# Reshaping an antibody against a Vibrio DUF3283 protein

The surface this antibody covers is almost entirely helical. It joins two stretches of the target, a DUF3283 family protein from Vibrio, one from the first half of the chain and one near the C-terminus. Charged side chains lie there among aromatic and other nonpolar ones.

Target sequence: MSINLSTLPANEKNKIELDKQASFLVWKLREAKAGPDEIDQQADKIRDEDERASFLESVAKYKRVMGVA

Starting antibody Fv, with heavy and light variable domains: VH: QVQLQESGPGLVKPSETLSLTCTVSGGSISDNLWSWIRQPPGKGLEWIGYILYVEITFYNPSLKSRVTISVDTAKNQFSLNLNSVTAADTAVYYCARRQLISSSSSGNVDDKYVWGQGTPVTVSS VL: DIVMTQSPLSLPVTPGEPASMSCRSSQSLLTSNGDNELDWYLQKPGQSPQLLIYLGSNRFSGVSDRFSGSGSGTNFTLKISRVEAEDVGVYYCMQFYQPPFTFGPGTKVDIK

The two are predicted to dock like this:
Amino acid sequence: MSINLSTLPANEKNKIELDKQASFLVWKLREAKAGPDEIDQQADKIRDEDERASFLESVAKYKRVMGVA
Amino acid sequence: QVQLQESGPGLVKPSETLSLTCTVSGGSISDNLWSWIRQPPGKGLEWIGYILYVEITFYNPSLKSRVTISVDTAKNQFSLNLNSVTAADTAVYYCARRQLISSSSSGNVDDKYVWGQGTPVTVSS
Amino acid sequence: DIVMTQSPLSLPVTPGEPASMSCRSSQSLLTSNGDNELDWYLQKPGQSPQLLIYLGSNRFSGVSDRFSGSGSGTNFTLKISRVEAEDVGVYYCMQFYQPPFTFGPGTKVDIK
Repeated sequence: MSINLSTLPANEKNKIELDKQASFLVWKLREAKAGPDEIDQQADKIRDEDERASFLESVAKYKRVMGVA
Repeated sequence: QVQLQESGPGLVKPSETLSLTCTVSGGSISDNLWSWIRQPPGKGLEWIGYILYVEITFYNPSLKSRVTISVDTAKNQFSLNLNSVTAADTAVYYCARRQLISSSSSGNVDDKYVWGQGTPVTVSS
Repeated sequence: DIVMTQSPLSLPVTPGEPASMSCRSSQSLLTSNGDNELDWYLQKPGQSPQLLIYLGSNRFSGVSDRFSGSGSGTNFTLKISRVEAEDVGVYYCMQFYQPPFTFGPGTKVDIK
């Protein structure tokens, strides 16, 4: 990710990092290296409700673009 | 400003490998999603595949057995290899950035949608 | 695969008049967060495709406000309020909803 994180609000910085985490988690699902429960487990670790919703939105996006159900 | 430039040979013999490189300037190749697209003469556009976050690839099923997309982070480049080419692979080849964006996202979209100028490749004996 | 269709395939126009073209997808392009993953491109003769409209209805930077995109789900429309000579070329819609990402066959706009 090439965005300069030092110039963004903390909430936006977190969402950018969570987007990348979502991409690699969905990739693991596609490669059969993780199970669907790991998405829920990762989401449960995110305390901020707005950030958790953003993470789950990113997961749905990456399932779509990687062809994962 | 992100800019993309394709390079590689314009003529490839049948059964050989087509190899193209896209050089990225004004941005990092490690950023998000990068694609190859082609257009045969007088025909429409065909998406070849993407590479996401330097590691994650997806290839068009019509080409998947012959296609590899890879990244050279030191040179800030990503590459296309298409094996066992035939005349049907004659096309203009484009590299492109089309970032996965949302209408709820803030920021300038100018650098999220960038196409190279295209490089013509002819497959001929 | 999501099949993209466009109509008309050929659209002769008179400068100064409006123009309209449609794009349809074989399944919905509407994401769960309300975005339509449909982009419109113009390819002028001898040039690479250039983005006009992203996510169904958003004009890209530097694109004239004569262009507008509308529609949702499976049916999308691109309109030009007043055609100019520089608008000649082939207009493609492209879905970025799921791979393989696919383009429509194009609508060729010519001055009649």

Numbering runs sequentially along each chain, rather than by an antibody convention. On the target, the first stretch contributes K15, I16, D19, K20, S23, F24, W27 and R30. The second contributes E57, S58, K61, Y62, R64, V65 and M66, followed by the loop residue G67.

None of these antibodies has been made or assayed, so every structure and binding effect is a prediction. Each design is compared with the parent, meaning the best design so far, which at first is the starting antibody. Antibody residues are labelled heavy or light.

## Design 1: heavy Y53T + heavy S104T + light F96L

Together, heavy Y53T + heavy S104T + light F96L are predicted to weaken binding. The changes fall in CDR-H2, CDR-H3 and CDR-L3, at positions with no consistent target contact in the parent. Two aromatic rings are removed, but the design cannot be placed reliably on the target, so the cause stays open.

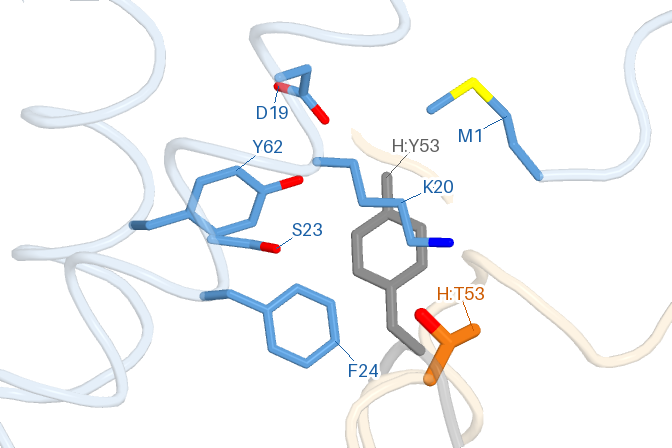
Heavy Y53T overlaid on the parent's pose near target D19, K20, S23 and F24, with the old side chain gray, the new one orange and target residues blue. In every panel, a dashed line is a polar contact in that particular model; the text goes by what most predictions agree on, which may be fewer bonds.

## Design 2: light Q98H

Light Q98H ranks worse than the parent. This CDR-L3 glutamine has no lasting hold on the target, and with histidine's polar ring in its place, the binding mode is uncertain. The contacts offer no explanation.

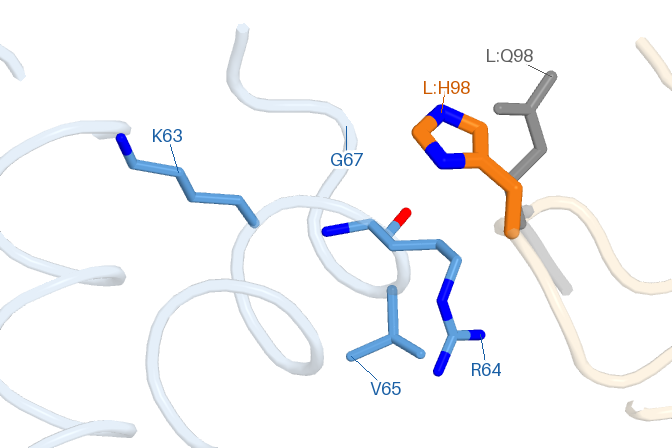
Light Q98H overlaid on the parent's pose, with target K63, R64, V65 and G67.

## Design 3: heavy I56G + light Y97F + light F101Y

Predicted affinity falls with heavy I56G + light Y97F + light F101Y. In the parent, heavy I56 of CDR-H2 grazes target S23 and M66, while neither CDR-L3 residue makes steady contact. Glycine removes that side chain and loosens the backbone, which may be costly. However, no dependable pose emerges, and the light-chain changes could also contribute.

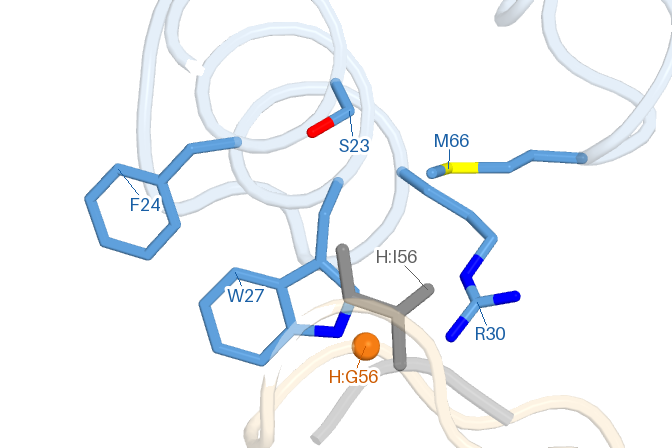
Heavy I56G with target S23, F24, W27, R30 and M66.

## Design 4: heavy S30I

Heavy S30I brings a predicted loss. A small polar residue in CDR-H1, not regularly touching the target, becomes branched and hydrophobic. Such a side chain generally needs a nonpolar partner to be useful, and the modelled complex is too uncertain to identify one.

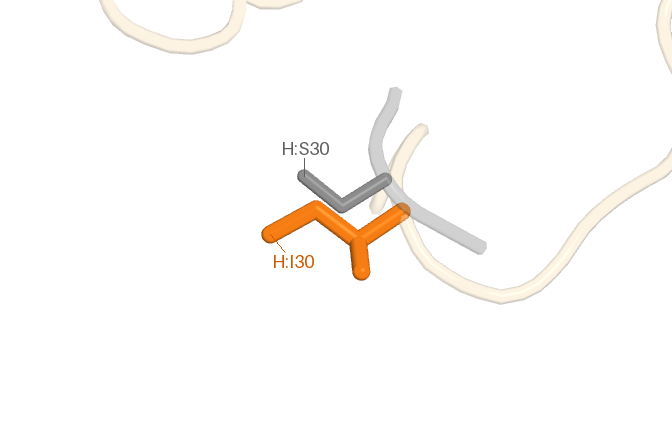
Heavy S30I, with no target residue near enough to draw.

## Design 5: light F101K

The predicted effect of light F101K is negative. The CDR-L3 phenylalanine has no persistent target contact, and the lysine design lacks a trustworthy pose. Replacing a ring with a flexible, charged chain might disturb packing within the antibody itself.

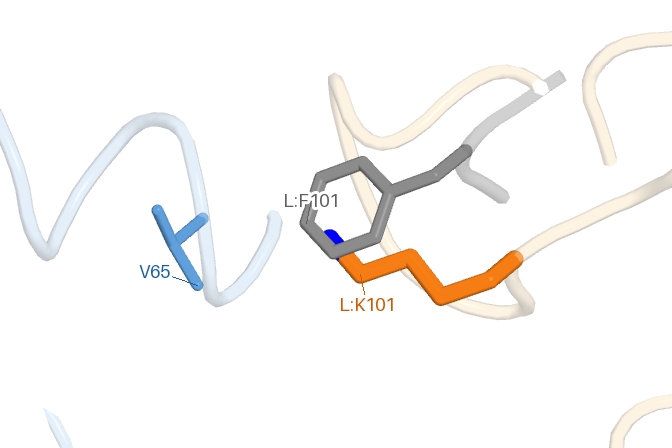
Light F101K with target V65.

## Design 6: light F96L

On its own, light F96L ranks worse, so design 1 may not have needed its heavy-chain changes to fall behind. The CDR-L3 ring does not steadily engage the target, and the leucine version has no well-defined placement. Leucine is hydrophobic too, so the ring's size or shape may matter.

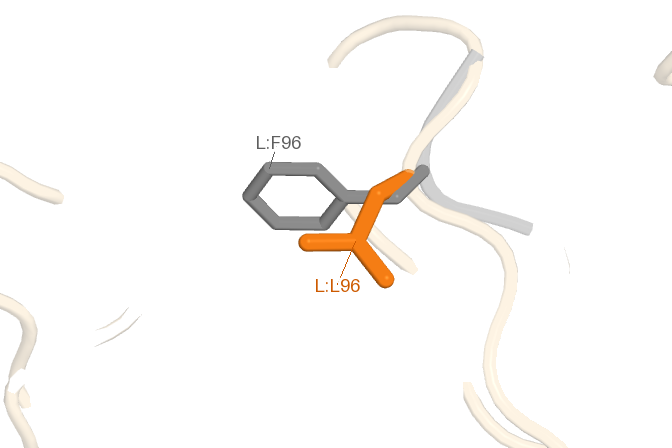
Light F96L, with no target residue within drawing range.

## Design 7: heavy N32Q + light Y97R + light P99A

Heavy N32Q + light Y97R + light P99A give a predicted loss. CDR-H1 gains a longer amide, while CDR-L3 trades a ring for a positive charge and loses a constraining proline. None of the original residues holds the target consistently, and the new pose is unresolved, so no single change can be blamed.

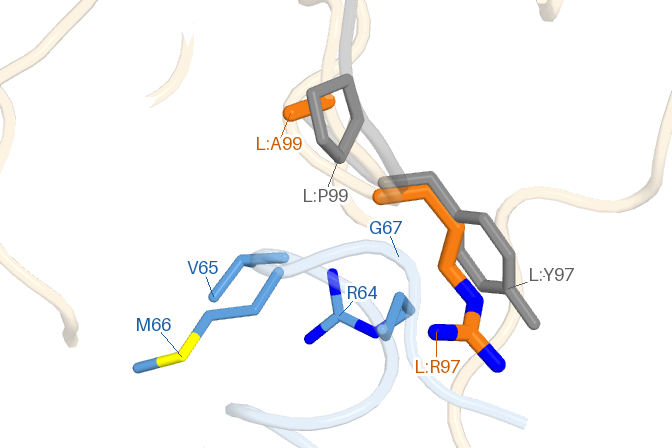
Light Y97R + light P99A overlaid on the parent's pose, with target R64, V65, M66 and G67.

## Design 8: light F101M

Light F101M is predicted to weaken binding and, like the lysine substitution, leaves the pose in doubt. Methionine is nonpolar, so charge cannot explain both results. Although light F101 has no steady target contact in this parent, its rigid ring may support the shape of CDR-L3.

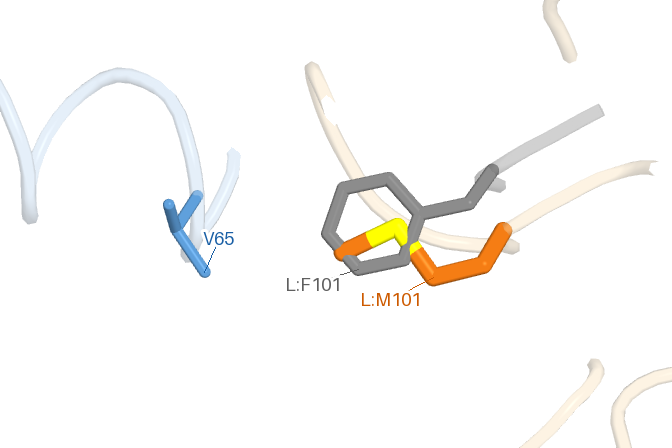
Light F101M with target V65.

## Design 9: heavy D110N

Predicted affinity is about level after heavy D110N, and the parent stays. The change removes a negative charge from CDR-H3 while preserving size. Neither aspartate nor asparagine makes sustained contact with the target, which fits a charge that matters little here.

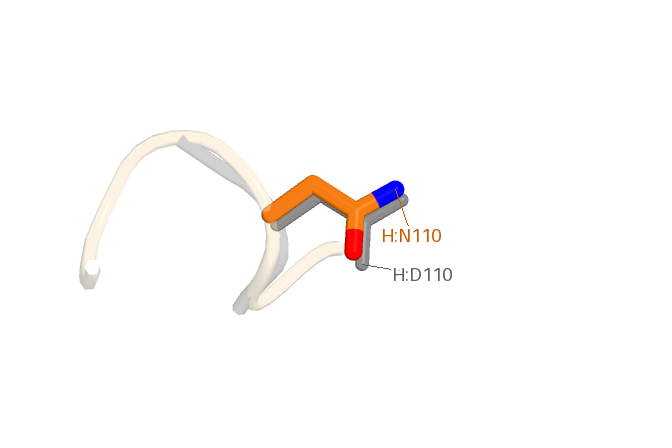
Heavy D110N with the parent overlaid on the new pose and no target residue close enough to show.

## Design 10: heavy I56P

With heavy I56P, the design ranks worse. The isoleucine that brushes target S23 and M66 is gone, and no reliable binding mode appears. Proline restricts the backbone, whereas the glycine in design 3 frees it. Both remove the branched hydrophobic side chain, which is a plausible shared cause.

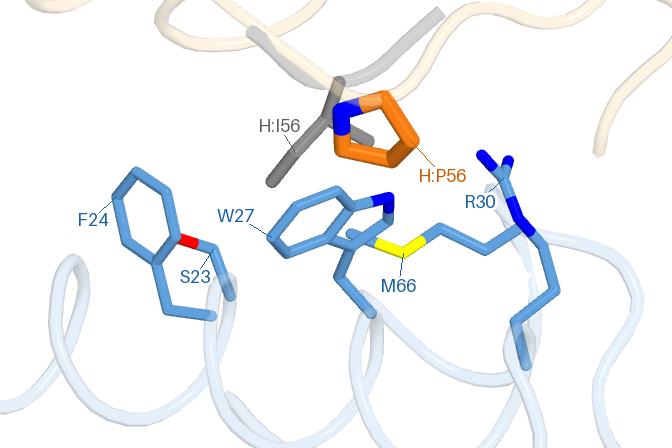
Heavy I56P overlaid on the parent's pose, with target S23, F24, W27, R30 and M66.

## Design 11: heavy S28R + heavy S104D + light P99K

For heavy S28R + heavy S104D + light P99K, the predicted effect is negative. Charges enter CDR-H1, CDR-H3 and CDR-L3 at positions without stable target contacts, and the resulting pose is ambiguous. Light P99 is also replaced in design 7, but always alongside other changes, so its importance is unproven.

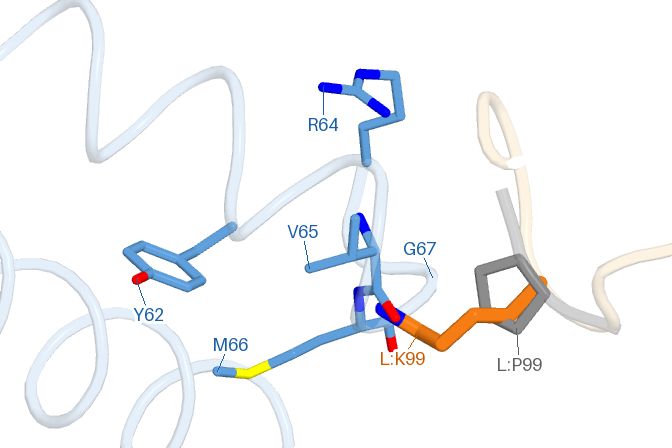
Light P99K overlaid on the parent's pose, with target Y62, R64, V65, M66 and G67.

## Design 12: heavy S30I + heavy E55L + light T31Q

Predicted affinity drops with heavy S30I + heavy E55L + light T31Q. The original residues, in CDR-H1, CDR-H2 and CDR-L1, make no regular target contact, and the new ones cannot be located with confidence. Heavy S30I already ranks worse alone, so we learn only that the other changes do not rescue it.

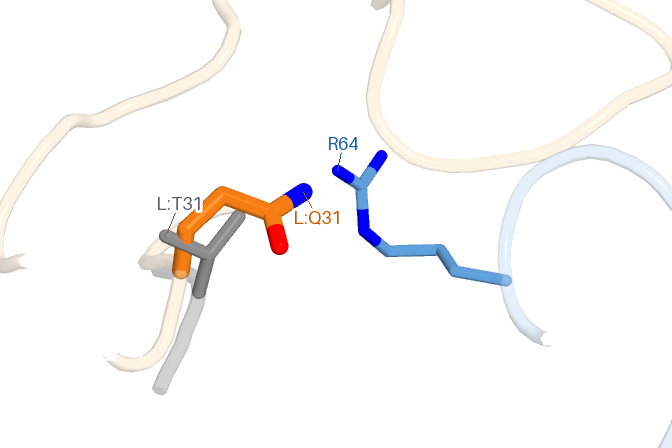
Light T31Q overlaid on the parent's pose, with target R64.

## Design 13: heavy Y53R + light Y97I + light Q98E

Heavy Y53R + light Y97I + light Q98E rank about the same as the parent, which is retained. The pose shifts, and these previously unengaged positions now meet the target. Heavy R53 hydrogen-bonds to the backbone of target V65 and rests against M66. The backbone of light I97 hydrogen-bonds to target K28, and light E98 skims F24.

Heavy D31 also gains a salt bridge with target R30, but heavy R53 brings its positive charge close to that same arginine. Repulsion may offset the new attractions, a reminder that added contacts need not produce a predicted gain.

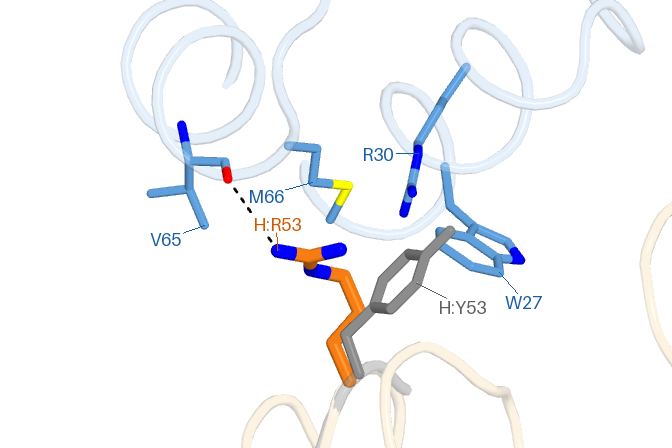
Heavy Y53R with target W27, R30, V65 and M66, and the parent overlaid on the new pose.

## Design 14: heavy D31R + heavy F58M + light Y97F

Heavy D31R + heavy F58M + light Y97F produce a large predicted gain, and this design becomes the parent. None of the old residues makes steady target contact. Now, in a shifted pose, heavy R31 of CDR-H1 lightly touches target L5 and I16, and heavy M58 of CDR-H2 nestles against target M66. Light F97 lies against target R64 and hydrogen-bonds to it through the antibody backbone.

A flexible methionine can mould itself to a nonpolar neighbour, and an aromatic ring suits arginine's long, flat-ended side chain. Either could help, but the credit belongs to the three changes together.

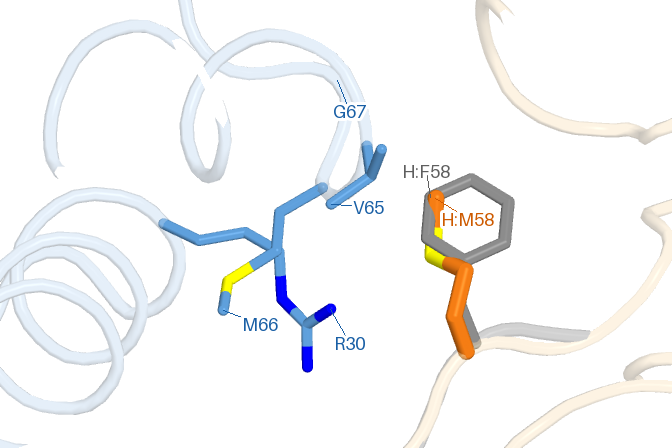
Heavy F58M with target R30, V65, M66 and G67.

## Design 15: heavy Y50H + heavy E55K + light F97Y

Predicted affinity falls sharply with heavy Y50H + heavy E55K + light F97Y, so the parent stands. In CDR-H2, heavy Y50 hydrogen-bonds to the backbone of target V65, whereas the shorter histidine makes no lasting contact. Heavy K55 keeps the glutamate's packing against target F24 and adds W27. Light Y97 preserves both the packing and the backbone hydrogen bond with target R64.

The lost tyrosine bond is the most visible suspect. Reversing a charge beside a surface rich in lysine and arginine could also hurt, and this design cannot separate the effects.

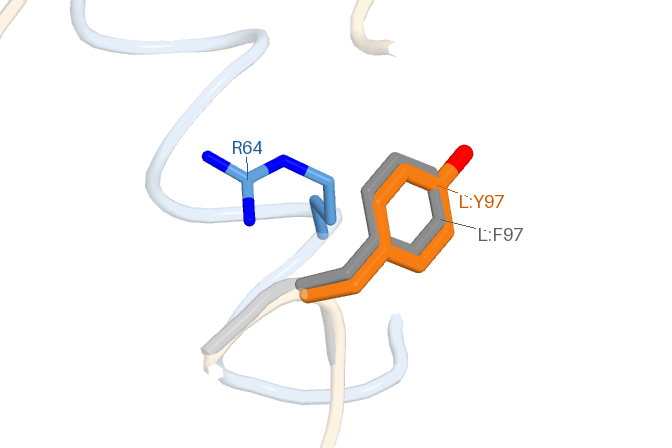
Light F97Y with target R64.

## Design 16: light Q98H

This time light Q98H is predicted to strengthen binding, and it is carried forward. Glutamine only brushes target R64, while histidine brushes both R64 and G67. That small difference hardly explains the result, though the ring may fit better at the helix's end. The same change ranks worse in design 2, so its predicted value depends on the parent, perhaps through the pose adopted in design 14.

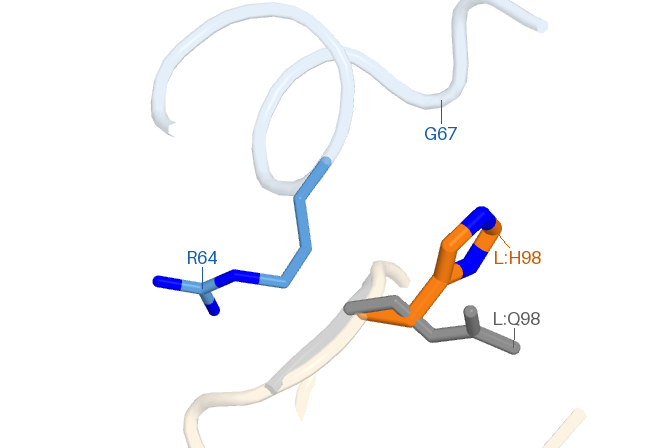
Light Q98H with target R64 and G67.

## Design 17: heavy V54T

Heavy V54T yields a predicted gain and joins the parent. The CDR-H2 valine has no consistent target contact. Threonine, similar in shape but carrying a hydroxyl, packs against target K20 and F24 and hydrogen-bonds to S23. This mixed character seems well suited to a polar spot beside an aromatic ring.

The pose also moves. Heavy R31 gains packing and a salt bridge with target D19, and heavy L33 settles against target V65. Meanwhile, heavy Y53 loses its packing on target S23 and F24, and light N33 loses a hydrogen bond to target E57. The predicted benefit may reflect this whole rearrangement.

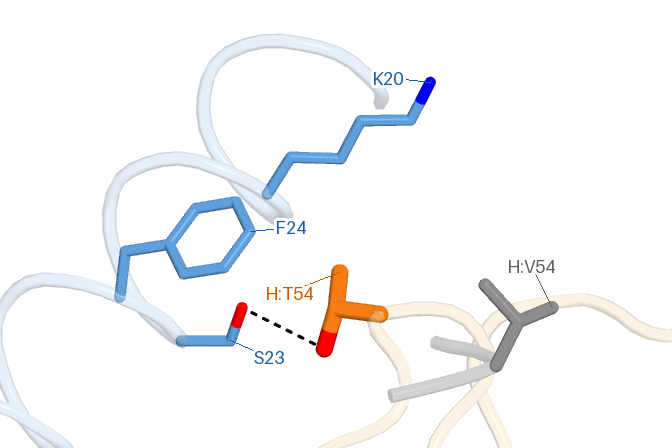
Heavy V54T with target K20, S23 and F24, and the parent overlaid on the new pose.

## Design 18: heavy L52A + heavy L100Q + light F97G

Heavy L52A + heavy L100Q + light F97G rank far worse and are dropped. In the parent, heavy L52 of CDR-H2 presses against target Y62, heavy L100 of CDR-H3 covers K61, Y62 and V65, and light F97 engages R64. The changes shrink one leucine, make the other polar and remove the ring, leaving no credible pose. Lost nonpolar packing is a likely cause, though each position's share is unknown.

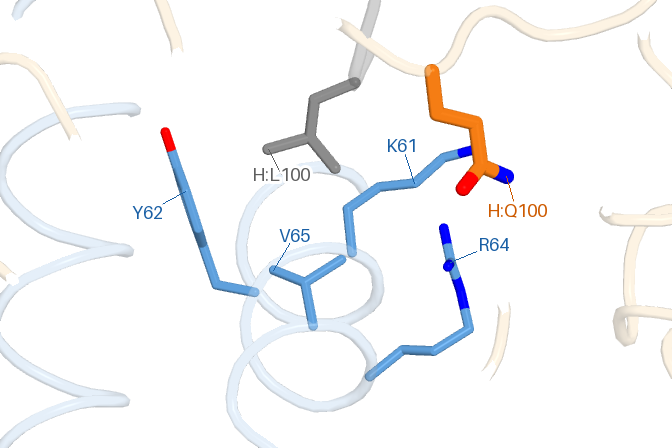
Heavy L100Q overlaid on the parent's pose, with target K61, Y62, R64 and V65.

## The resulting antibody

The best overall is design 17, carrying heavy D31R + heavy V54T + heavy F58M + light Y97F + light Q98H. It ranks far better than the starting antibody, although confidence in its predicted interface is only moderate.

Final sequence: VH: QVQLQESGPGLVKPSETLSLTCTVSGGSISRNLWSWIRQPPGKGLEWIGYILYTEITMYNPSLKSRVTISVDTAKNQFSLNLNSVTAADTAVYYCARRQLISSSSSGNVDDKYVWGQGTPVTVSS VL: DIVMTQSPLSLPVTPGEPASMSCRSSQSLLTSNGDNELDWYLQKPGQSPQLLIYLGSNRFSGVSDRFSGSGSGTNFTLKISRVEAEDVGVYYCMQFFHPPFTFGPGTKVDIK

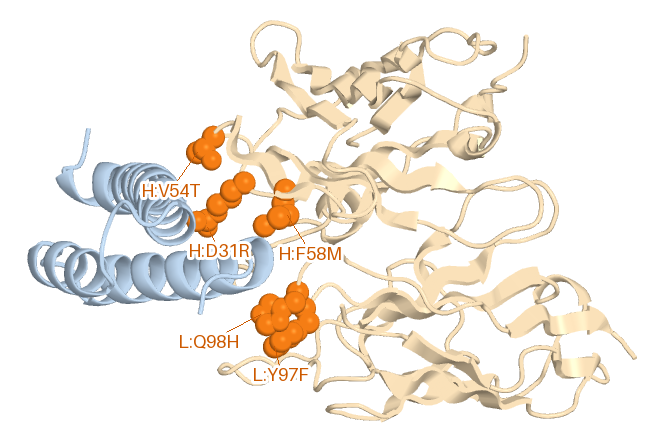
The whole final complex, with the target pale blue, the antibody pale orange and side chains that differ from the start as orange spheres.

## What this target wants from a binder

Along the C-terminal helix, the predictions favor nonpolar and aromatic side chains. Heavy L52 and L100 cover target Y62, and heavy M58 meets target M66. Target V65 is surrounded by heavy L33, Y50 and L100 and light P99 and F101, with heavy Y50 also hydrogen-bonding to its backbone. Target R64 takes an acidic partner in light E37, packing from light T31, F97 and H98, and hydrogen bonds from the backbones of light F96 and F97.

On the other stretch, the favored chemistry is more mixed. Target D19 pairs with the positive charge of heavy R31 and hydrogen-bonds to heavy Y53. The small, hydroxyl-bearing heavy T54 suits target S23, K20 and F24. Hydrophobic heavy I56 spans target S23, F24, W27 and M66, while the backbone of heavy T57 hydrogen-bonds to target R30. Many of these roles rest on modelled contacts alone.

In the starting antibody, the predictions disfavor removing the rings of light F96 or F101, placing proline at heavy 56, or placing isoleucine at heavy 30. Less certainly, because the changes come in groups, they argue against shortening heavy Y50, stripping the packing around target Y62 and R64, or setting a positive charge beside target R30. They favor preserving those contacts while adding well-matched polar ones, and judging each change afresh when the parent changes.